Nanobody mutants against bacterial ADP-ribosylation/crystallin J1

A tryptophan on a helix, with tyrosines nearby, marks the site on bacterial ADP-ribosylation/crystallin J1 against which this nanobody was modelled. Every structure and binding outcome described here was computed rather than measured.

Target sequence: MRHDSATTLLYRPVNQAELDLIAASGWLEFPPRLPEQPFFYPVLNEQYAAQIARDWNVPYYGVGYVLRFAVDADYADTFPVQNVGNREHNELWVPAEELAEFNRHIVGQIEVISIFNAE

Starting nanobody: QVQLVESGGGLVQAGGSLRLSCAASGFISSFRVMNWFRRAPGKEREFVAAIASQSGDTFYTDSVQGRFTISRDHAKNTVSLQMNSLRPEDTAVYYCAALLGPSDDDYYYWGQGTRVTVSA

Co-folded model of the target and the binder:
């Protein structure tokens, strides 16, 4: 287990298909991007991830999950932060070809912290 | 419904320039990211450039960095790709693409493409 003093927390809203792949990795890795997905988009705050999971993923997929994970802080700082909407809509843009390296900088396991279901 | 229409393609000599344009109809304000992709003969479509709709920040694939510039015109609901110092390997059908929602599981909306041919 790595020392936590040099990490940052990131979040990712996922559907069931992505969750299943993460679980199959032992909760250690995000799956590779599909060929026409040039970026992996972890988000910087839990509230934004929850908004996506609740307001987008639930209507489209029936369920939405919010994941939390820790990454080496110095490594995470190498990626640009992009605002893609309202003030809190901040995410990192991680090139797809760098995702394998990104996964190696995850500290500990990827955790499910929220589950949203259709009503 | 969102429709994307590319224009500006054509035949150009190596070292030349072209400017591609993509006109969006419908709800441009709901796009998160506007993109250009290209498909060379016999190859899969590959990423070329992206612009974040709110910040205007840009990103490019390595092979076009410094030669291509993606830009947007909010008033005209258009995205452009200025292509300078063109090379024969830039020959492809170029597609405008828009990522609508905040989820990665959204499929891009795609234009029909515009052909660019760069002769030696």
């Amino acid at each position: 287990m790595r020392h936590d003093s040099a990490t940052t927390l990131l979040y990712r809203p996922v559907n069931q298909a992505e969750l299943d792949l993460i679980a199959a990795s032992g909760w250690l890795e995000f799956p590779p991007r599909l060929p026409e997905q040039p970026f992996f988009y972890p988000v910087l705050n839990e509230q934004y991830a929850a908004q996506i999971a609740r307001d987008w993923n639930v209507p489209y997929y029936g369920v939405g999950y919010v994941l939390r994970f820790a990454v080496d802080a110095d490594y995470a700082d190498t990626f640009p932060v992009q605002n893609v909407g309202n003030r809190e809509h901040n995410e990192l843009w991680v090139p797809a070809e760098e995702l394998a390296e990104f996964n190696r900088h995850i500290v500990g396991q990827i955790e499910v912290i929220s589950i949203f279901n259709a009503e | 419904q969102v429709q994307l229409v590319e224009s500006g393609g054509g035949l150009v000599q190596a070292g030349g320039s072209l400017r591609l344009s993509c006109a969006a109809s419908g709800f441009i304000s709901s796009f998160r990211v506007m993109n250009w992709f290209r498909r060379a003969p016999g190859k899969e479509r590959e990423f070329v450039a992206a612009i974040a709709s709110q910040s205007g920040d840009t990103f490019y694939t390595d092979s076009v960095q410094g030669r291509f510039t993606i830009s947007r015109d909010h008033a005209k609901n258009t995205v452009s790709l200025q292509m300078n110092s063109l090379r024969p390997e830039d020959t492809a059908v170029y597609y405008c693409a828009a990522l609508l929602g905040p989820s990665d599981d959204d499929y891009y909306y795609w234009g029909q493409g515009t052909r660019v041919t760069v002769s030696a």

Numbering is sequential along each chain and follows no antibody scheme. All mutations were in the binder, and each mutant was built on the running best, initially the starting nanobody.

Mutant 1 combined Ala52Leu in CDR2 with Asp105Leu and Tyr108Met in CDR3. Ala52 had rested on target Trp93, Asp105 had hydrogen-bonded to target Asn15, and Tyr108 had grazed target Glu36 and Pro38. The mutant was predicted to bind more weakly. It could not be placed reliably, leaving the cause open.

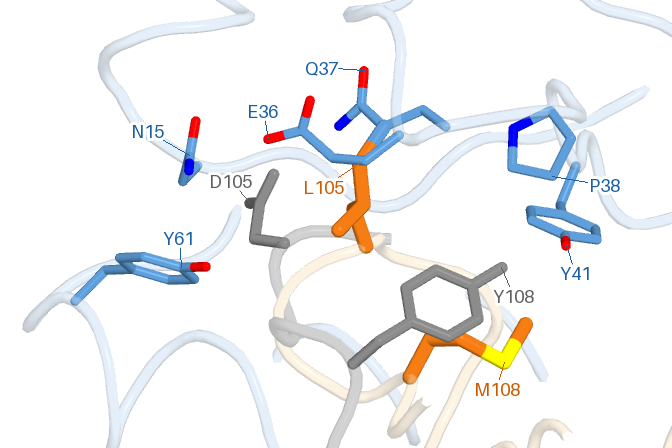
Asp105Leu and Tyr108Met are shown near target Asn15, Glu36, Pro38 and Tyr61, with old side chains gray, new ones orange and target residues blue. Throughout, dashed lines are the polar contacts of just the one model drawn; some don't hold up in repeat predictions, and the text doesn't count them.

Mutant 2 carried Arg32Tyr, Ser55Lys and Asp105Tyr. Arg32 had formed a salt bridge with target Glu91, while Ser55 and Asp105 had hydrogen-bonded to target Gln82 and Asn15, respectively. Computed binding went down. No dependable pose emerged, perhaps because several polar contacts were disturbed together.

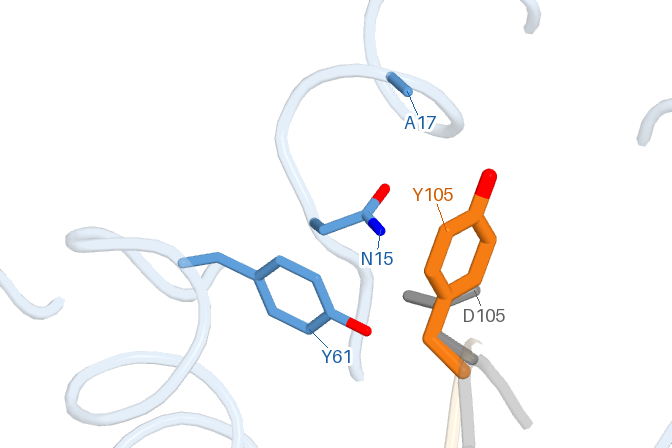
Asp105Tyr is laid onto the earlier pose beside target Asn15, Ala17 and Tyr61.

In mutant 3, Asp57His and Phe59Thr replaced CDR2 residues that had bonded to target Gln82 and lain against target Phe39. The pair was expected to reduce affinity. The pose was uncertain, although threonine would plausibly cover Phe39 less well than an aromatic ring.

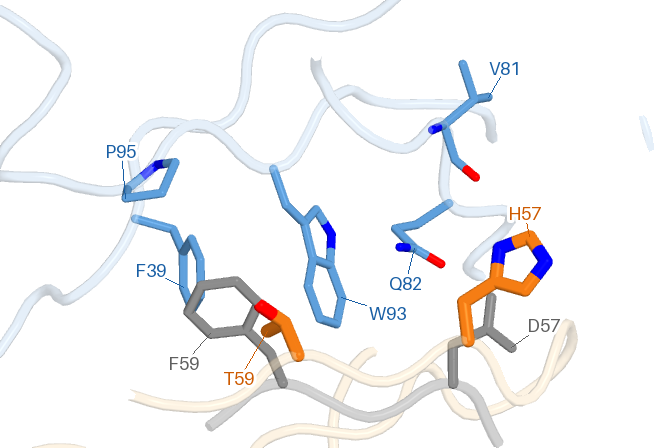
Phe59Thr and Asp57His appear with target Phe39, Gln82 and Trp93.

Mutant 4 introduced Gly101Thr and Asp105Ser. Gly101 had scarcely reached target Trp56, and Asp105 had contacted target Asn15 and Tyr61 near the like charge of target Glu18. This mutant was predicted to bind far more tightly and became the running best. Thr101 packed against target Ile52 and Trp56, Ser105 hydrogen-bonded to target Tyr61, and binder Ser53 and Gln54 gained bonds to the target backbone at Val84 and Asn83. Added packing and reduced repulsion may both have contributed.

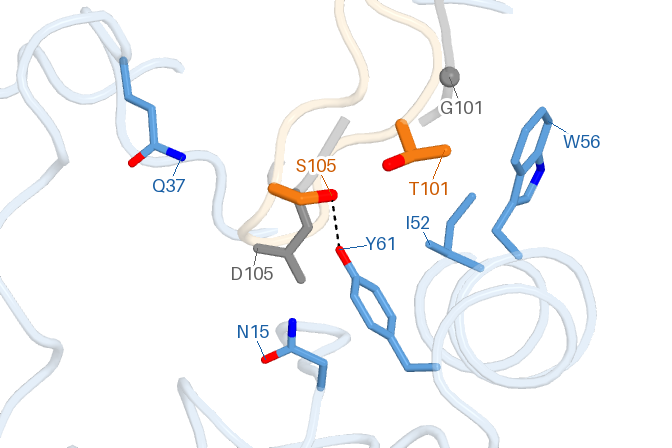
Asp105Ser and Gly101Thr are shown with target Asn15, Ile52, Trp56 and Tyr61.

Mutant 5 comprised Gln54Tyr, Thr101Pro and Asp104Ser. Gln54 had lain along the target loop from Asn83 to Gly85, Thr101 had touched target Ile52 and Trp56, and Asp104 had formed salt bridges with target Arg12 and Arg33. The set was computed to be strongly unfavorable. No trustworthy pose remained to explain this, though proline may have distorted CDR3.

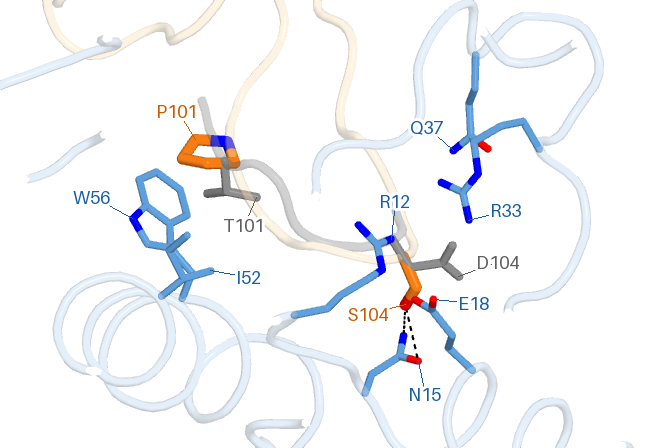
Asp104Ser and Thr101Pro appear near target Arg12, Arg33, Ile52 and Trp56.

Mutant 6 brought together Phe31Ile, Asp104Thr and the reversion Ser105Asp. Phe31 had lacked a stable contact, Asp104 had paired with the two target arginines, and Ser105 had bonded to target Tyr61. Computed binding went up, and all three mutations were kept. Thr104 hydrogen-bonded to target Asn15, Glu18 and, through its backbone, Gln37, while binder Asp106 took up a salt bridge with target Arg33. Asp105 retained the Tyr61 bond, and Ile31 brushed target Val84. A neutral hydroxyl probably suited the neighborhood of acidic Glu18 better than a carboxylate, although this mutation was not tested alone.

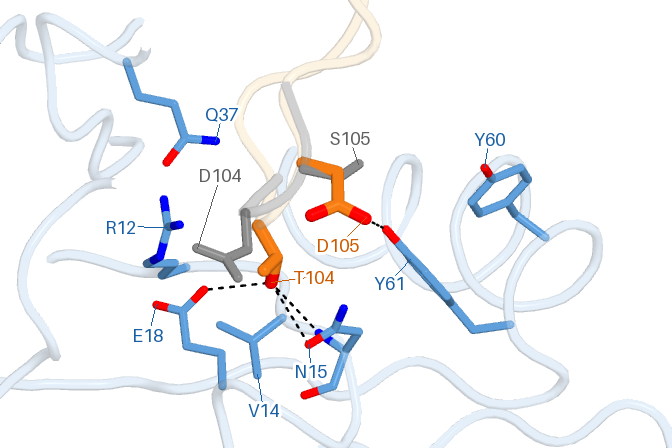
Asp104Thr and Ser105Asp are shown among target Asn15, Glu18, Gln37 and Tyr61.

Mutant 7 contained Ile31Tyr, Asp57Leu and Pro102Val. Ile31 had skimmed target Val84, Asp57 had bonded to target Gln82, and Pro102 had nestled among target Tyr41, Val43, Tyr48 and Ile52. Predicted affinity fell sharply. In a shifted pose, Leu57 met target Pro80, Val102 met target Gln51, Ile52 and His89, and Tyr31 added little. Binder Ser53 and Gln54 lost their bonds to the target backbone, suggesting that CDR2 had been unseated.

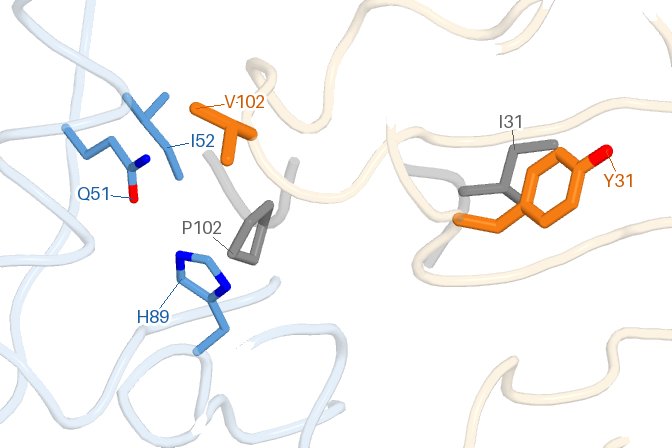
Pro102Val and Ile31Tyr appear with target Gln51, Ile52 and His89, with the old binder laid onto the new pose.

In mutant 8, the mutations were Gln54Asn, Leu99Trp and Tyr108Trp. Gln54 had paired backbones with target Asn83, Leu99 had leaned on target Tyr41, and Tyr108 had bonded to the backbone of target Glu36. Much weaker binding was predicted. The complex could not be modelled with confidence, so crowding by the tryptophans was only a possibility.

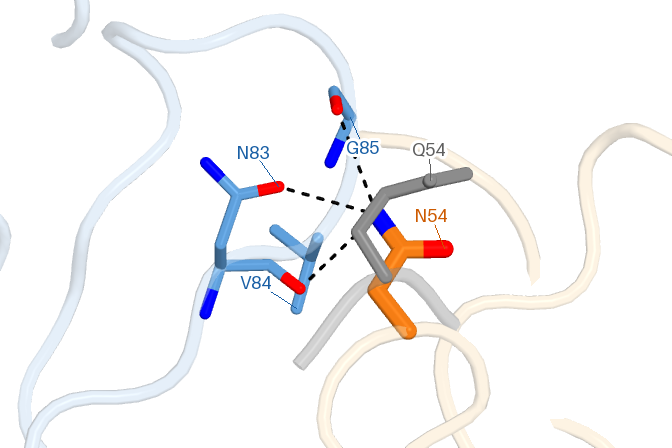
Gln54Asn is shown beside target Asn83, Val84 and Gly85.

Mutant 9 paired Ile31Arg, at the light contact with target Val84, with Phe59Trp, where the old ring had covered target Phe39. These were expected to reduce affinity greatly. Arg31 bonded to the backbone of target Gly85, and Trp59 touched target Phe39, Gln82 and Trp93. However, binder Arg32 lost target Val84 and Glu91, and binder Arg45 stopped packing against target Glu36. The new contacts apparently came at the expense of more useful ones.

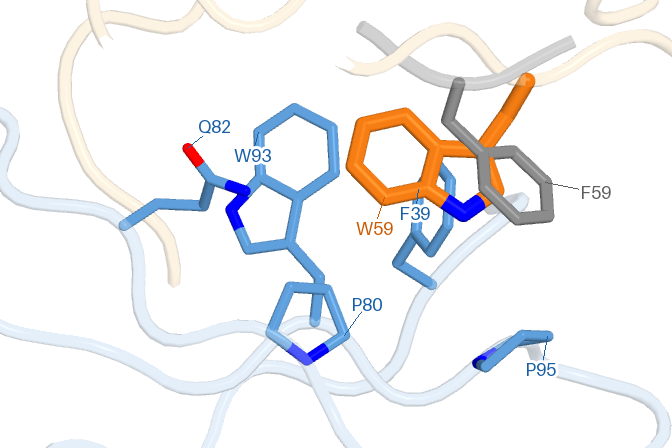
Phe59Trp appears with target Phe39, Gln82 and Trp93.

Mutant 10 shortened three side chains through Val33Ser, Pro102Ala and Thr104Ser. Val33 had touched target Trp93, Pro102 the hydrophobic cluster around target Tyr41, and Thr104 target Asn15, Glu18 and Gln37. The combination was expected to enhance affinity and became the running best. Ser33 and Ser104 preserved their predecessors' contacts, Ala102 kept only Tyr41, and binder Tyr107 gained a hydrogen bond to target Tyr61. Smaller residues may have let the loops settle, but the contacts did not clearly explain the gain.

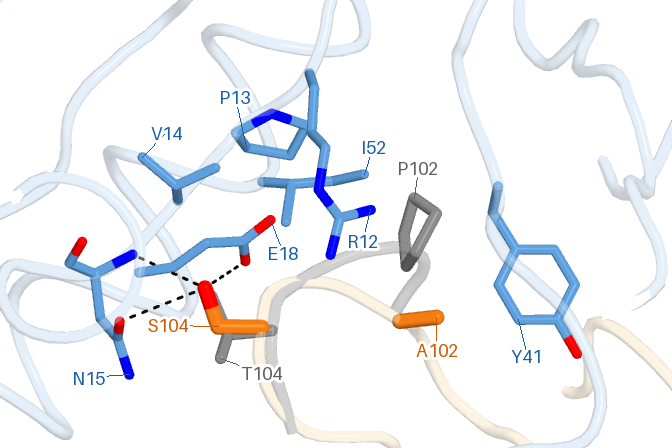
Thr104Ser and Pro102Ala are shown near target Asn15, Glu18, Tyr41 and Ile52.

Mutant 11 carried Ala50Tyr, Ser55Ala and Ser103Gly. Ala50 had abutted target Trp93, Ser55 had bonded to target Gln82 and Asn83, and Ser103 to target Arg12, Pro13 and Asn57. Computed binding dropped steeply, and no reliable pose was found. Loss of the serine hydroxyls or excess bulk against Trp93 could have been responsible.

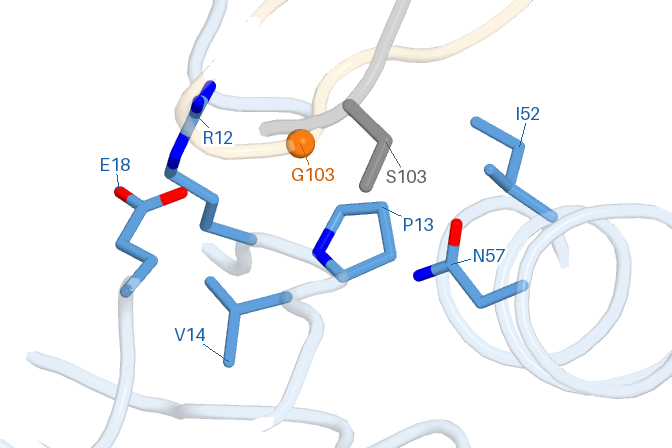
Ser103Gly appears among target Arg12, Pro13 and Asn57.

Mutant 12 combined Ile31Val, Ile51Trp and Phe59Asn. The isoleucines had just reached target Val84 and Trp93, respectively, while Phe59 now spanned target Phe39, Gln82 and Trp93. The mutations were computed to be highly unfavorable. Val31 stayed marginal, Trp51 found no lasting partner, Asn59 lost Gln82, and binder Ser53 lost its bond to Val84. Removing the ring or enlarging position 51 may have disturbed CDR2.

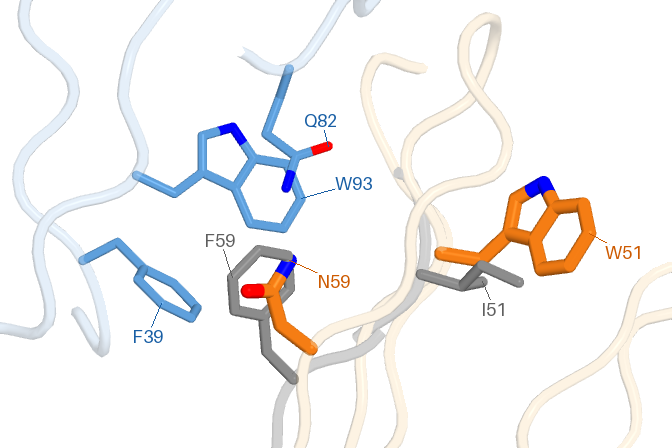
Phe59Asn and Ile51Trp are shown with target Phe39, Gln82 and Trp93.

In mutant 13, Ser53Pro and Ser103Trp replaced one serine bonded to the backbone of target Val84 and another bonded to target Arg12, Pro13 and Asn57. Predicted affinity was about unchanged, and the running best stood. The binder shifted, leaving Pro53 without a steady contact and Trp103 against target Trp56, while binder Thr101 reached target Tyr48 and Val84. These contacts may have offset the lost hydrogen bonds.

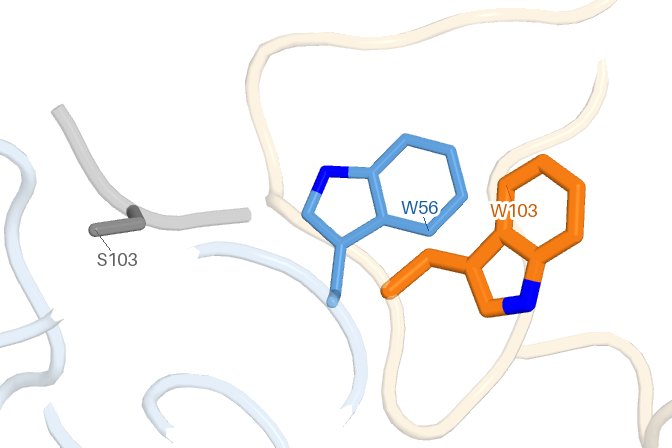
Ser103Trp appears beside target Trp56, with the old binder laid onto the new pose.

Mutant 14 comprised Ser33Gly, Leu100Asn and Tyr107Phe. Ser33 had touched target Trp93, Leu100 had touched target Trp56, and Tyr107 had lain on target Trp56 and Tyr60 while bonding to Tyr61. It was predicted to bind far more weakly. Gly33 hardly reached Trp93, Asn100 remained on Trp56, and Phe107 kept its packing without the bond. Several CDR2 contacts also vanished, so the penalty probably had more than one source.

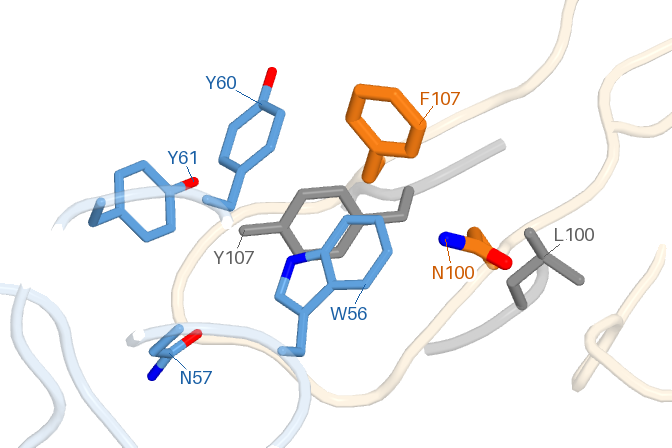
Tyr107Phe and Leu100Asn are shown against target Trp56, Tyr60 and Tyr61.

Mutant 15 introduced Arg32Val, Ile51Phe and Phe59Asn. Arg32 had rested on target Val84, Ile51 had grazed target Trp93, and Phe59 had covered target Phe39, Gln82 and Trp93. Computed binding went down markedly. Val32 still touched Val84, but Phe51 made no stable contact and Asn59 retained only Phe39. The resemblance to mutant 12 implicated bulk at 51 or asparagine at 59, without separating them.

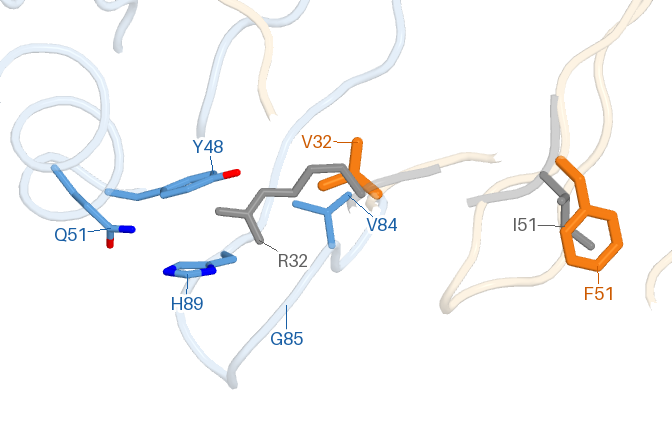
Arg32Val and Ile51Phe appear with target Tyr48, Val84, Gly85 and His89.

Mutant 16 paired Ala102Tyr with Tyr107Val. Ala102 had touched target Tyr41, and Tyr107 had engaged target Trp56, Tyr60 and Tyr61. The pair was computed to be roughly neutral and was not kept. In an altered pose, Tyr102 met target Gln51 and His89, and Val107 held only Trp56. New contacts from binder Thr101 to target Tyr48 possibly helped compensate.

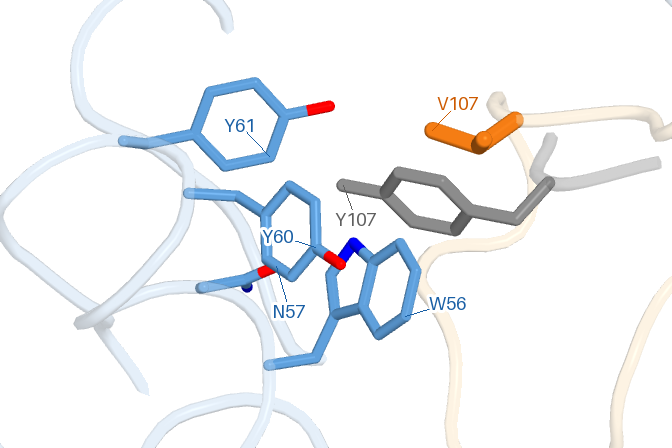
Tyr107Val is shown beside target Trp56, Tyr60 and Tyr61.

Mutant 10 ranked best overall and was predicted to bind far more tightly than the start, with a confidently modelled interface. Its net mutations were Phe31Ile, Val33Ser, Gly101Thr, Pro102Ala and Asp104Ser.

Final nanobody: QVQLVESGGGLVQAGGSLRLSCAASGFISSIRSMNWFRRAPGKEREFVAAIASQSGDTFYTDSVQGRFTISRDHAKNTVSLQMNSLRPEDTAVYYCAALLTASSDDYYYWGQGTRVTVSA

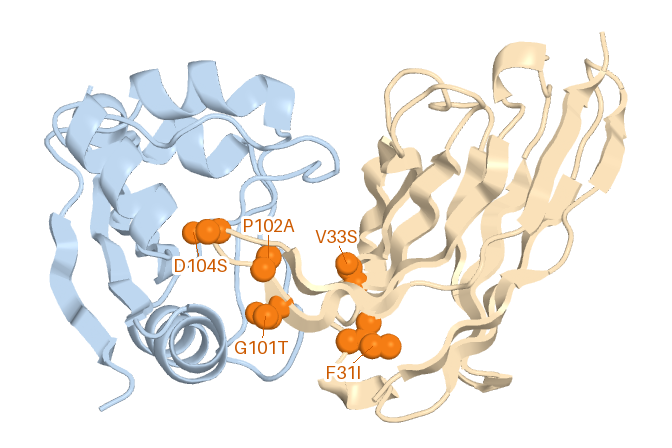
The final complex is shown with the target pale blue, the binder pale orange and side chains that differ from the start as orange spheres.

The predictions favored a CDR3 that covered target Trp56 with Leu100, Thr101 and Tyr107, and target Tyr41 with Leu99 and a compact residue at 102. They preferred a small, neutral hydroxyl at binder position 104, facing target Asn15 and Glu18. Beside it, binder Ser103 and Asp105 supplied hydrogen bonds, and Asp106 countered target Arg33.

Elsewhere, the favored binder set small residues at 33, 50 and 52 against target Trp93, phenylalanine at 59 against target Phe39, and polar residues at 53 to 55 and 57 along the target loop from Gln82 to Gly85. Framework Phe37, Arg45 and Phe47 held the target loop from Glu36 to Phe39. Although mutations were never tested singly, the predictions argued against bulky replacements at binder positions 50 to 52, substitution of Asp57 or Phe59, and proline at 101. Large aromatics at 102 or 103 accompanied a shifted pose with no computed gain.